Interviewer: A cysteine sits on a helix beside glutamate-rich loops in our target, a ClpX-type ZB domain-containing protein from Planctomycetota.

The target sequence is: MMHRSGIDDNNVQPEDILCDFCGNTAWANDVPCVEGHQGSIICGNCLSVAYCELVLAKEGEPTEEKCRMCLENREEPVWNGAIEPIASICRRCTKQSSAVLNKSKQWDWSKPTA

The starting antibody Fv is: VH: EVQLVQSGAEVKKPGASVKVSCKASGYTFTKYKMYWVRQAPGQGLEWIGEIYPKSGTTNFNEKFKSRATLTVDTSTSTAYLELSSLRSEDTAVYYCARFQFRSYWGQGTLVTVSS VL: DIQMTQSPSSLSASVGDRVTITCKASQNIALVLAWFQQKPGKAPKGLIRSAFLLQSGVPSRFSGSGSGTDFTLTISSLQPEDFATYYCQQYLSRPRTFGQGTKVEIK

The predicted pose of the binder on its target:
């Protein structure tokens, strides 16, 4: 789980919680998020990008790293985030997280189409 | 650090062939696609094709498919573009590049086709 | 094939100006768009991937936005080293295609 710099780890407010992939505040500016294992977080903006690249474009990098969301290595291409430490998300978690947000009535988010 | 180092400039006559090399270092060569892009003088960028070094799988812009060959030598971490039946409009700087999540480009190879 | 059309083809601006370059795709490419910078006599350099994700080592004055068919590269405060030609590229489908470029000149 990623927090803003300079906060007390024993006094974390909700607005101090960050997307693991872009570092923006989680659930800020009407952007939904999905939580994975061990408090990992991907925001809807990053999820849209990961979906476009892994699912629509069928791109991605090989990885020897575990998926940040499920903590498994499936030996398939991943999408890497934009900030250090670099987080990877696998295609399966990208699809599953996208399905969760796409079905939600709470957020105005939908799967990207091309 | 990642580097893509290309072979030197070439001058060719129409109808000849050229083979441009691109030696990669600083990363696992077989893990990433290699892209080839060209730029004619005063013009924009044009994608030629791509090769995945692990499998040798290639994809081409249809414009070049009949004349272009992409190969790799994994033992030397080197990619090659061969373009045959050269015409004057093939005069360009030819680049190799790796685009995925980080972008790296070779320094470019000028190929001049003139009679 | 997906055509990418940039505007303007060229512009002149002063140091400190906000500069905006647009790129239009002939079909929906979602977020699968990159921006590159090329200085005279040099190879291109990646600036942005996935429409808005800044490449490592690129100054924070560069930003990208847009989705679908309309995309924008913004330089919030132009610097002398930003004199270059800028290209967008779609990588959703093959052939990969570039915009025609936008030349940015410093007054």
């Amino acid at each position: 789980m990623m927090h803003r710099s300079g906060i007390d780890d024993n006094n974390v407010q909700p607005e101090d919680i960050l997307c693991d992939f872009c570092g923006n505040t989680a659930w800020a500016n009407d952007v939904p998020c999905v939580e994975g294992h061990q408090g990992s977080i991907i925001c809807g903006n990053c999820l849209s990008v990961a979906y476009c690249e892994l699912v629509l474009a069928k791109e991605g990098e090989p990885t020897e790293e575990k998926c940040r969301m499920c903590l498994e290595n499936r030996e398939e291409p991943v999408w890497n985030g934009a900030i250090e430490p670099i987080a990877s998300i696998c295609r399966r978690c990208t699809k599953q997280s996208s399905a969760v947000l796409n079905k939600s009535k709470q957020w105005d988010w939908s799967k990207p189409t091309a | 650090e990642v580097q893509l180092v290309q072979s030197g400039a070439e001058v060719k006559k129409p109808g000849a062939s050229v083979k441009v090399s691109c030696k990669a270092s600083g990363y696992t060569f077989t893990k990433y696609k290699m892209y080839w892009v060209r730029q004619a003088p005063g013009q924009g960028l044009e994608w030629i094709g791509e090769i995945y070094p692990k499998s040798g799988t290639t994809n081409f812009n249809e414009k070049f498919k009949s004349r272009a060959t992409l190969t790799v030598d994994t033992s030397t971490s080197t990619a090659y573009l061969e373009l045959s039946s050269l015409r004057s409009e093939d005069t360009a700087v030819y680049y190799c590049a790796r685009f995925q999540f980080r972008s790296y480009w070779g320094q470019g190879t000028l190929v001049t086709v003139s009679s | 094939d997906i055509q990418m059309t940039q505007s303007p083809s060229s512009l002149s601006a002063s140091v400190g100006d906000r500069v905006t370059i647009t790129c239009k795709a002939s079909q929906n490419i979602a977020l699968v768009l990159a921006w590159f910078q090329q200085k005279p006599g040099k190879a291109p350099k990646g600036l942005i991937r996935s429409a808005f994700l800044l490449q490592s080592g690129v100054p924070s004055r560069f930003s990208g936005s847009g989705s679908g068919t309309d995309f924008t590269l913004t330089i919030s405060s132009l610097q002398p080293e930003d004199f270059a030609t800028y290209y967008c590229q779609q990588y959703l489908s093959r052939p990969r295609t570039f915009g025609q470029g936008t030349k940015v000149e410093i007054k």

Designer: The structures and outcomes here come from a computational model, so they are plausible but unmeasured. HC and LC mark the antibody's heavy and light chains, and unprefixed residues are the target's. Numbering runs sequentially along each chain.

Interviewer: Is LC N28->Y with LC R94->Y expected to enhance or reduce affinity?

Designer: It is expected to reduce it. LC N28 hydrogen-bonds to the T113 backbone and rests against A114, whereas tyrosine only grazes T113. LC Y94 also loses arginine's faint contact with E59. Either loss could matter.

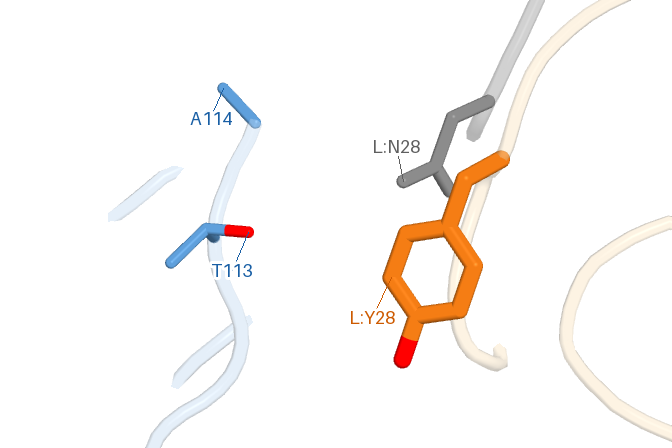
LC N28->Y near T113 and A114, with the old side chain gray, the new one orange and target residues blue. Each close-up shows one of several predicted models, with close polar atoms joined by dashes; the description keeps to bonds found in a majority of the models.

Interviewer: True or false: HC Y35->R with HC R102->I changes binding very little.

Designer: True, as modelled. HC R35 gains a salt bridge to E59, while HC I102 loses a marginal contact with E84. The cost of desolvating the charges may offset the bridge.

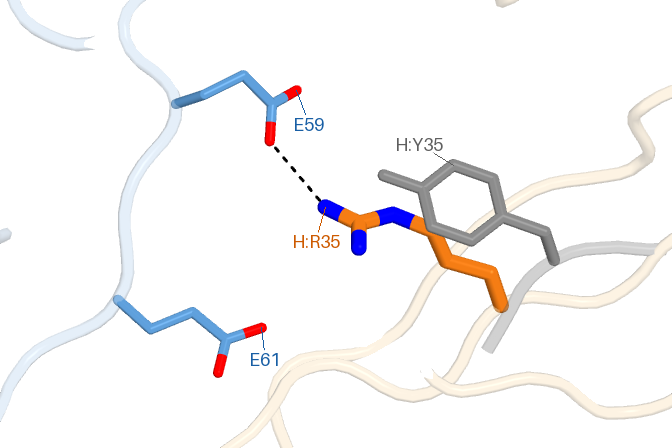
HC Y35->R near E59 and E61.

Interviewer: Does the design with HC K31->N and LC V32->L improve binding?

Designer: No, a regression is predicted. LC L32 adds E53 to its contact with C52, but HC N31, though still against P62, loses lysine's salt bridge to E64. That loss may outweigh the extra packing.

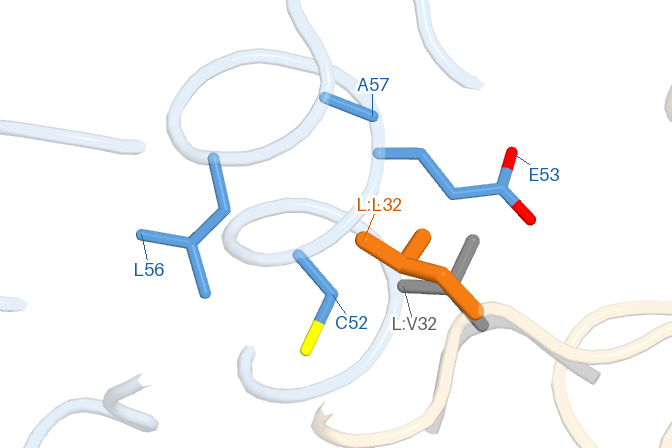
LC V32->L near C52, E53, L56 and A57.

Interviewer: Do LC R94->K and LC R96->W strengthen the antibody's hold?

Designer: Yes, predicted binding strengthens. The salt bridge to E59 passes from LC R96 to LC K94, leaving tryptophan lightly touching that glutamate, and HC F101 gains contact with N80. The pair may suit E59 by keeping a charge partner while adding a broad ring. This becomes the parent sequence.

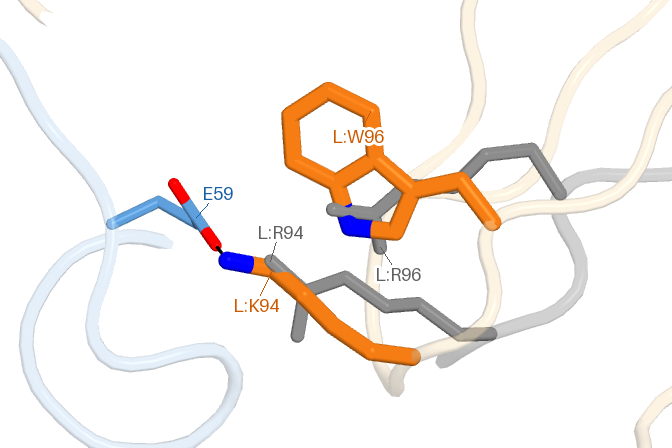
LC R94->K and LC R96->W near E59.

Interviewer: Should LC L53->V with LC L92->S raise or lower affinity?

Designer: It is expected to lower it sharply. LC V53 trades W79 for C22 and A82, and LC S92 gives up leucine's packing against L56 and A57, probably being too small and polar for that patch. The antibody shifts, and LC Y91 loses its hydrogen bond to E53.

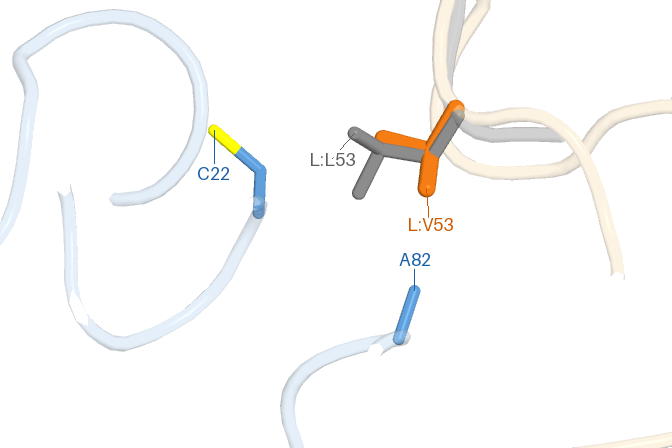
LC L53->V near C22 and A82, with the old binder laid onto the new pose.

Interviewer: True or false: HC R102->L with LC Y91->S makes little difference.

Designer: False; computed binding deteriorates. LC Y91 both packs against E53 and hydrogen-bonds to it, and serine does neither. HC R102 has only glancing contacts to lose, so the missing tyrosine is the likelier cause.

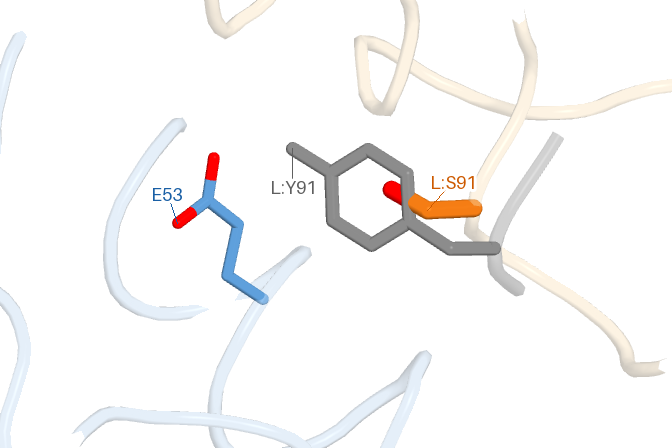
LC Y91->S near E53.

Interviewer: Is HC F101->K with LC V32->L an improvement?

Designer: Yes, a predicted improvement, and the new parent sequence. HC K101 exchanges packing against N80 and I86 for hydrogen bonds, reaching the G81 backbone and using its own backbone to engage E61. LC L32 adds contact with E53. Meanwhile, HC Y35 bonds to E59, and LC R49 leaves the N80 and G81 backbone for a salt bridge with E53. Neither substitution can take sole credit.

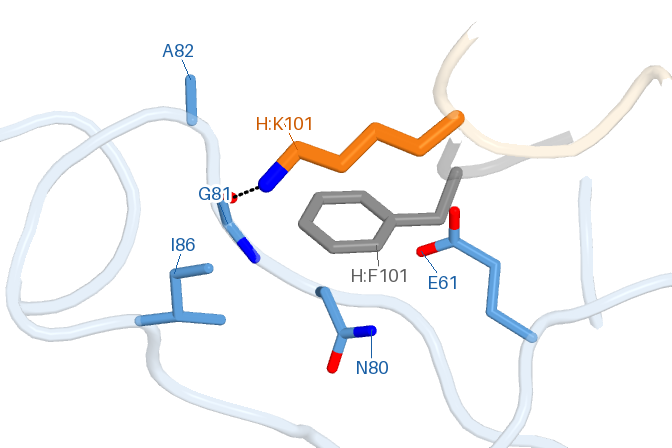
HC F101->K near E61, N80, G81 and I86.

Interviewer: Do HC K31->Y and LC F52->T tighten the hold?

Designer: No, modelled binding gets much weaker. HC Y31 lies against E64 instead of P62, and neighbouring HC Y32 loses P62 too. LC T52 cannot reach V49 as phenylalanine does. Losing nonpolar contact in both places may explain the drop.

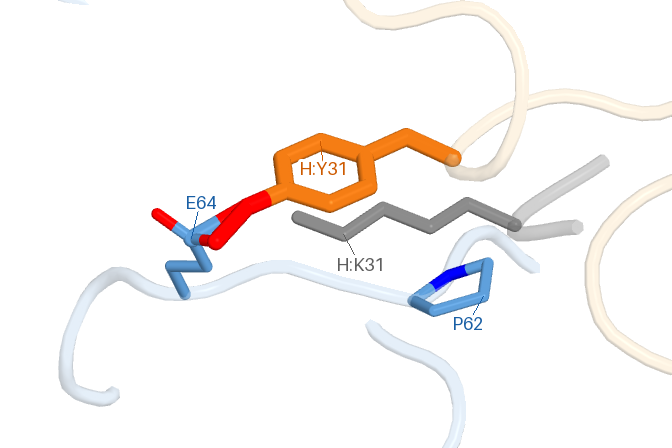
HC K31->Y near P62 and E64.

Interviewer: Is HC Q100->G with HC R102->N expected to be enhancing or reducing?

Designer: Expected to be enhancing, so it becomes the parent sequence. The contacts don't explain this: packing against E61 diminishes, and HC position 102 has no stable contact before or after. Glycine may let the loop bend more comfortably.

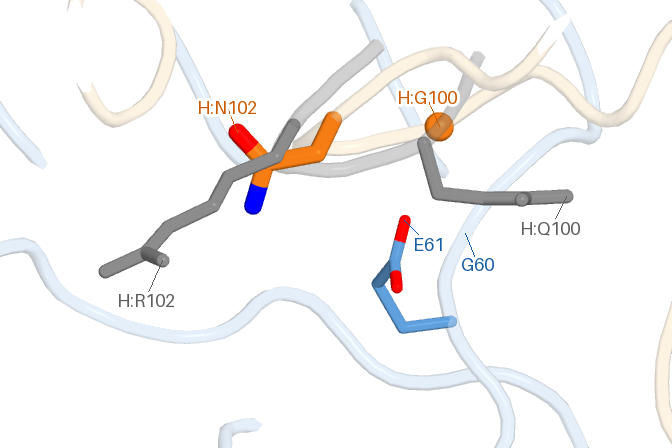
HC Q100->G and HC R102->N near G60 and E61.

Interviewer: True or false: HC Y35->T with LC A30->L leaves binding much the same.

Designer: False; predicted binding worsens. HC T35 loses the hydrogen bond to E59. LC L30 settles against C52 and L56, but LC N28 lets go of T113 and A114, suggesting that the added bulk displaces its loop.

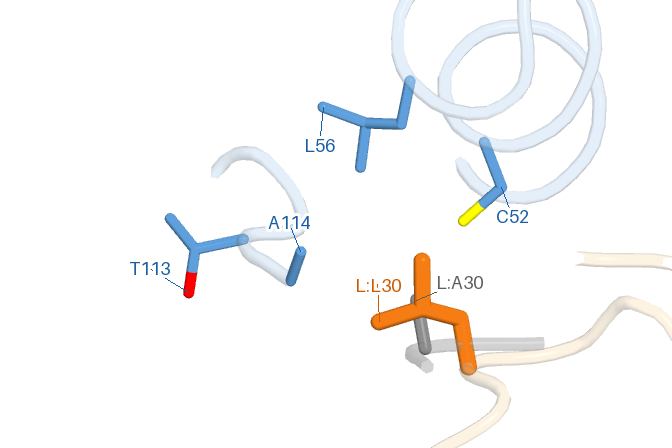
LC A30->L near C52, L56, T113 and A114.

Interviewer: Does HC Y35->F with LC L53->I make a better design?

Designer: No, computed binding is neither better nor worse. HC F35 lacks the hydroxyl that bonds to E59, while LC I53 sits more firmly against V49. Either that bond matters little or the packing compensates.

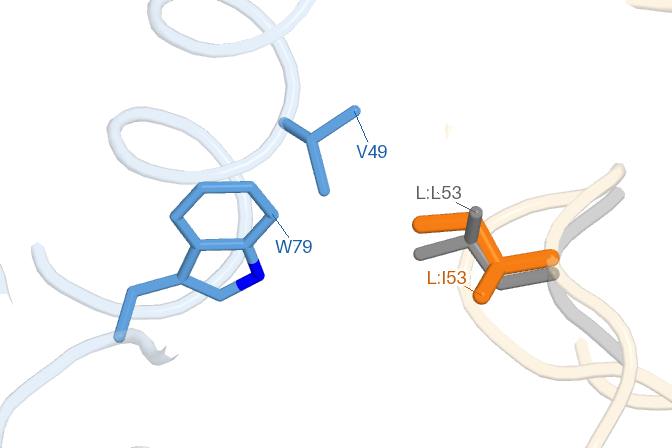
LC L53->I near V49 and W79.

Interviewer: Do HC K101->R and LC Y91->F strengthen the grip?

Designer: No, predicted binding stays roughly level. HC R101 keeps lysine's hydrogen bonds, adds another to the A82 backbone and lies along N80, A82 and I86. LC F91 loses its bond to E53 but retains the packing, hinting that the ring matters more than the hydroxyl.

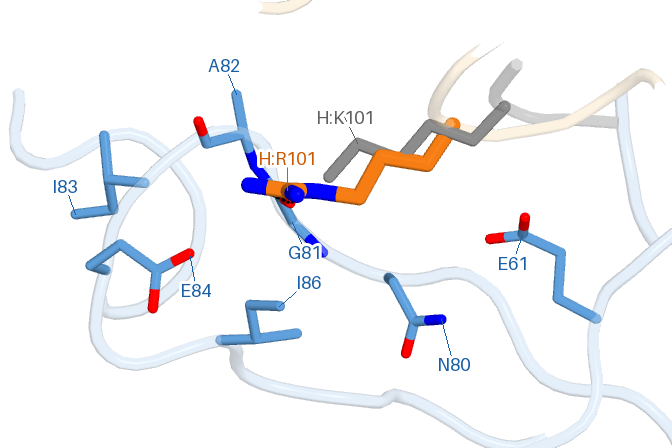
HC K101->R near E61, N80, G81, A82 and I86.

Interviewer: Would HC K101->E with LC L92->F enhance or reduce affinity?

Designer: A large reduction is expected. HC E101 loses the bonds to E61 and G81, plausibly repelled by this acidic surface, and nearby HC contacts with E59 and P62 are disrupted. LC F92 keeps L56 and A114 and adds A57, though its bulk could also contribute.

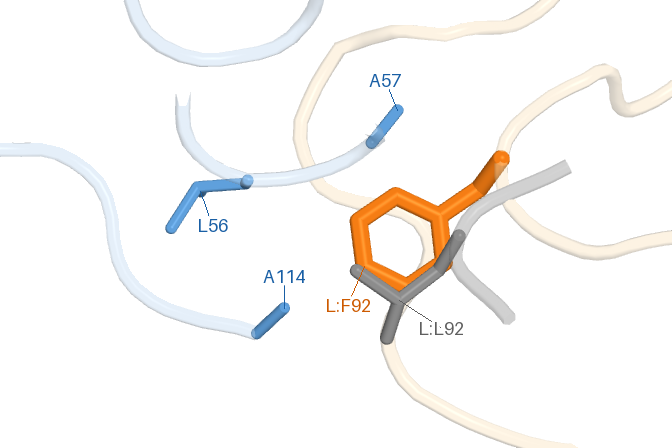
LC L92->F near L56, A57 and A114.

Interviewer: True or false: HC K101->F with LC L32->V hardly alters binding.

Designer: True, in the model. HC F101 loses G81 but keeps its backbone bond to E61 and packs there. LC V32 loses E53, and LC K94 loses its salt bridge. This undoes an earlier favorable pair, whose benefit may therefore depend on the surrounding HC loop, since altered.

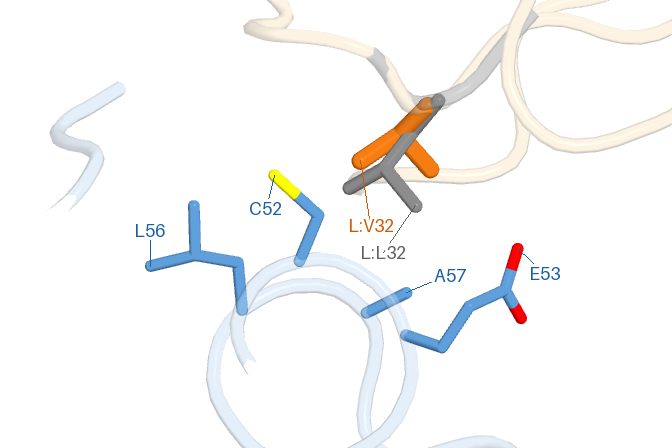
LC L32->V near C52, E53, L56 and A57.

Interviewer: Does HC G100->A with LC L31->M represent an improvement?

Designer: No, a large predicted regression, which the contacts leave unexplained. HC A100 still skims E61, and LC M31 still meets V49 and C52. The loop may need glycine's flexibility, or the helix may prefer leucine's shape.

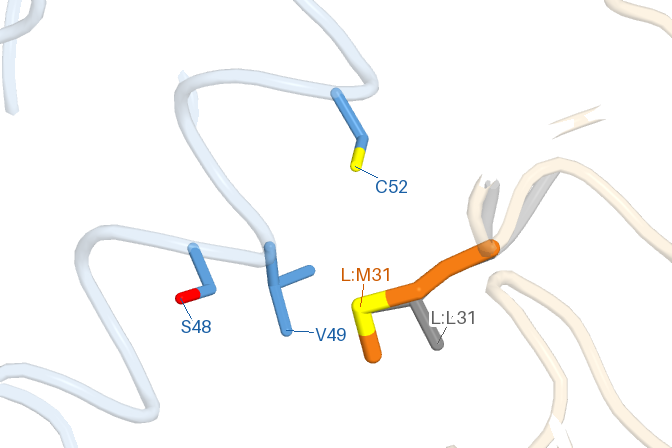
LC L31->M near S48, V49 and C52.

Interviewer: Which design comes out best?

Designer: The one carrying HC Q100->G, HC F101->K, HC R102->N, LC V32->L, LC R94->K and LC R96->W. It is predicted to bind far better than the start, with a confidently modelled interface.

Its sequence is: VH: EVQLVQSGAEVKKPGASVKVSCKASGYTFTKYKMYWVRQAPGQGLEWIGEIYPKSGTTNFNEKFKSRATLTVDTSTSTAYLELSSLRSEDTAVYYCARFGKNSYWGQGTLVTVSS VL: DIQMTQSPSSLSASVGDRVTITCKASQNIALLLAWFQQKPGKAPKGLIRSAFLLQSGVPSRFSGSGSGTDFTLTISSLQPEDFATYYCQQYLSKPWTFGQGTKVEIK

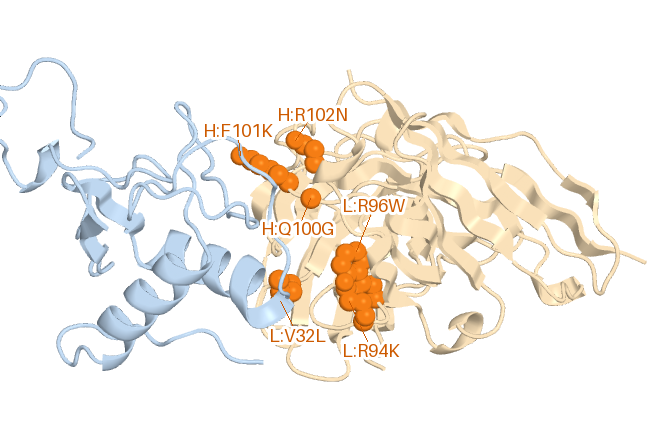
The final complex, with the target pale blue, the binder pale orange and side chains that differ from the start as orange spheres.

Interviewer: What does this target want from a binder?

Designer: The predictions favor nonpolar cover for the helix at V49, C52, L56 and A57, supplied by LC L31, LC L32, LC F52 and LC L92. Around E53, they favor an aromatic ring at LC position 91, alongside the polar partners LC R49 and LC S50. LC K94 and LC W96 suit E59, while LC N28 holds the T113 backbone and HC K31 and HC Y32 cover P62. Near E61, they favor glycine at HC position 100, followed by lysine, arginine or phenylalanine.

They disfavor acid at HC position 101, bulk at LC position 30, small polar residues at LC positions 52, 91 and 92, and replacing HC K31 or LC N28. Because the substitutions come in pairs, each single-position preference remains an inference.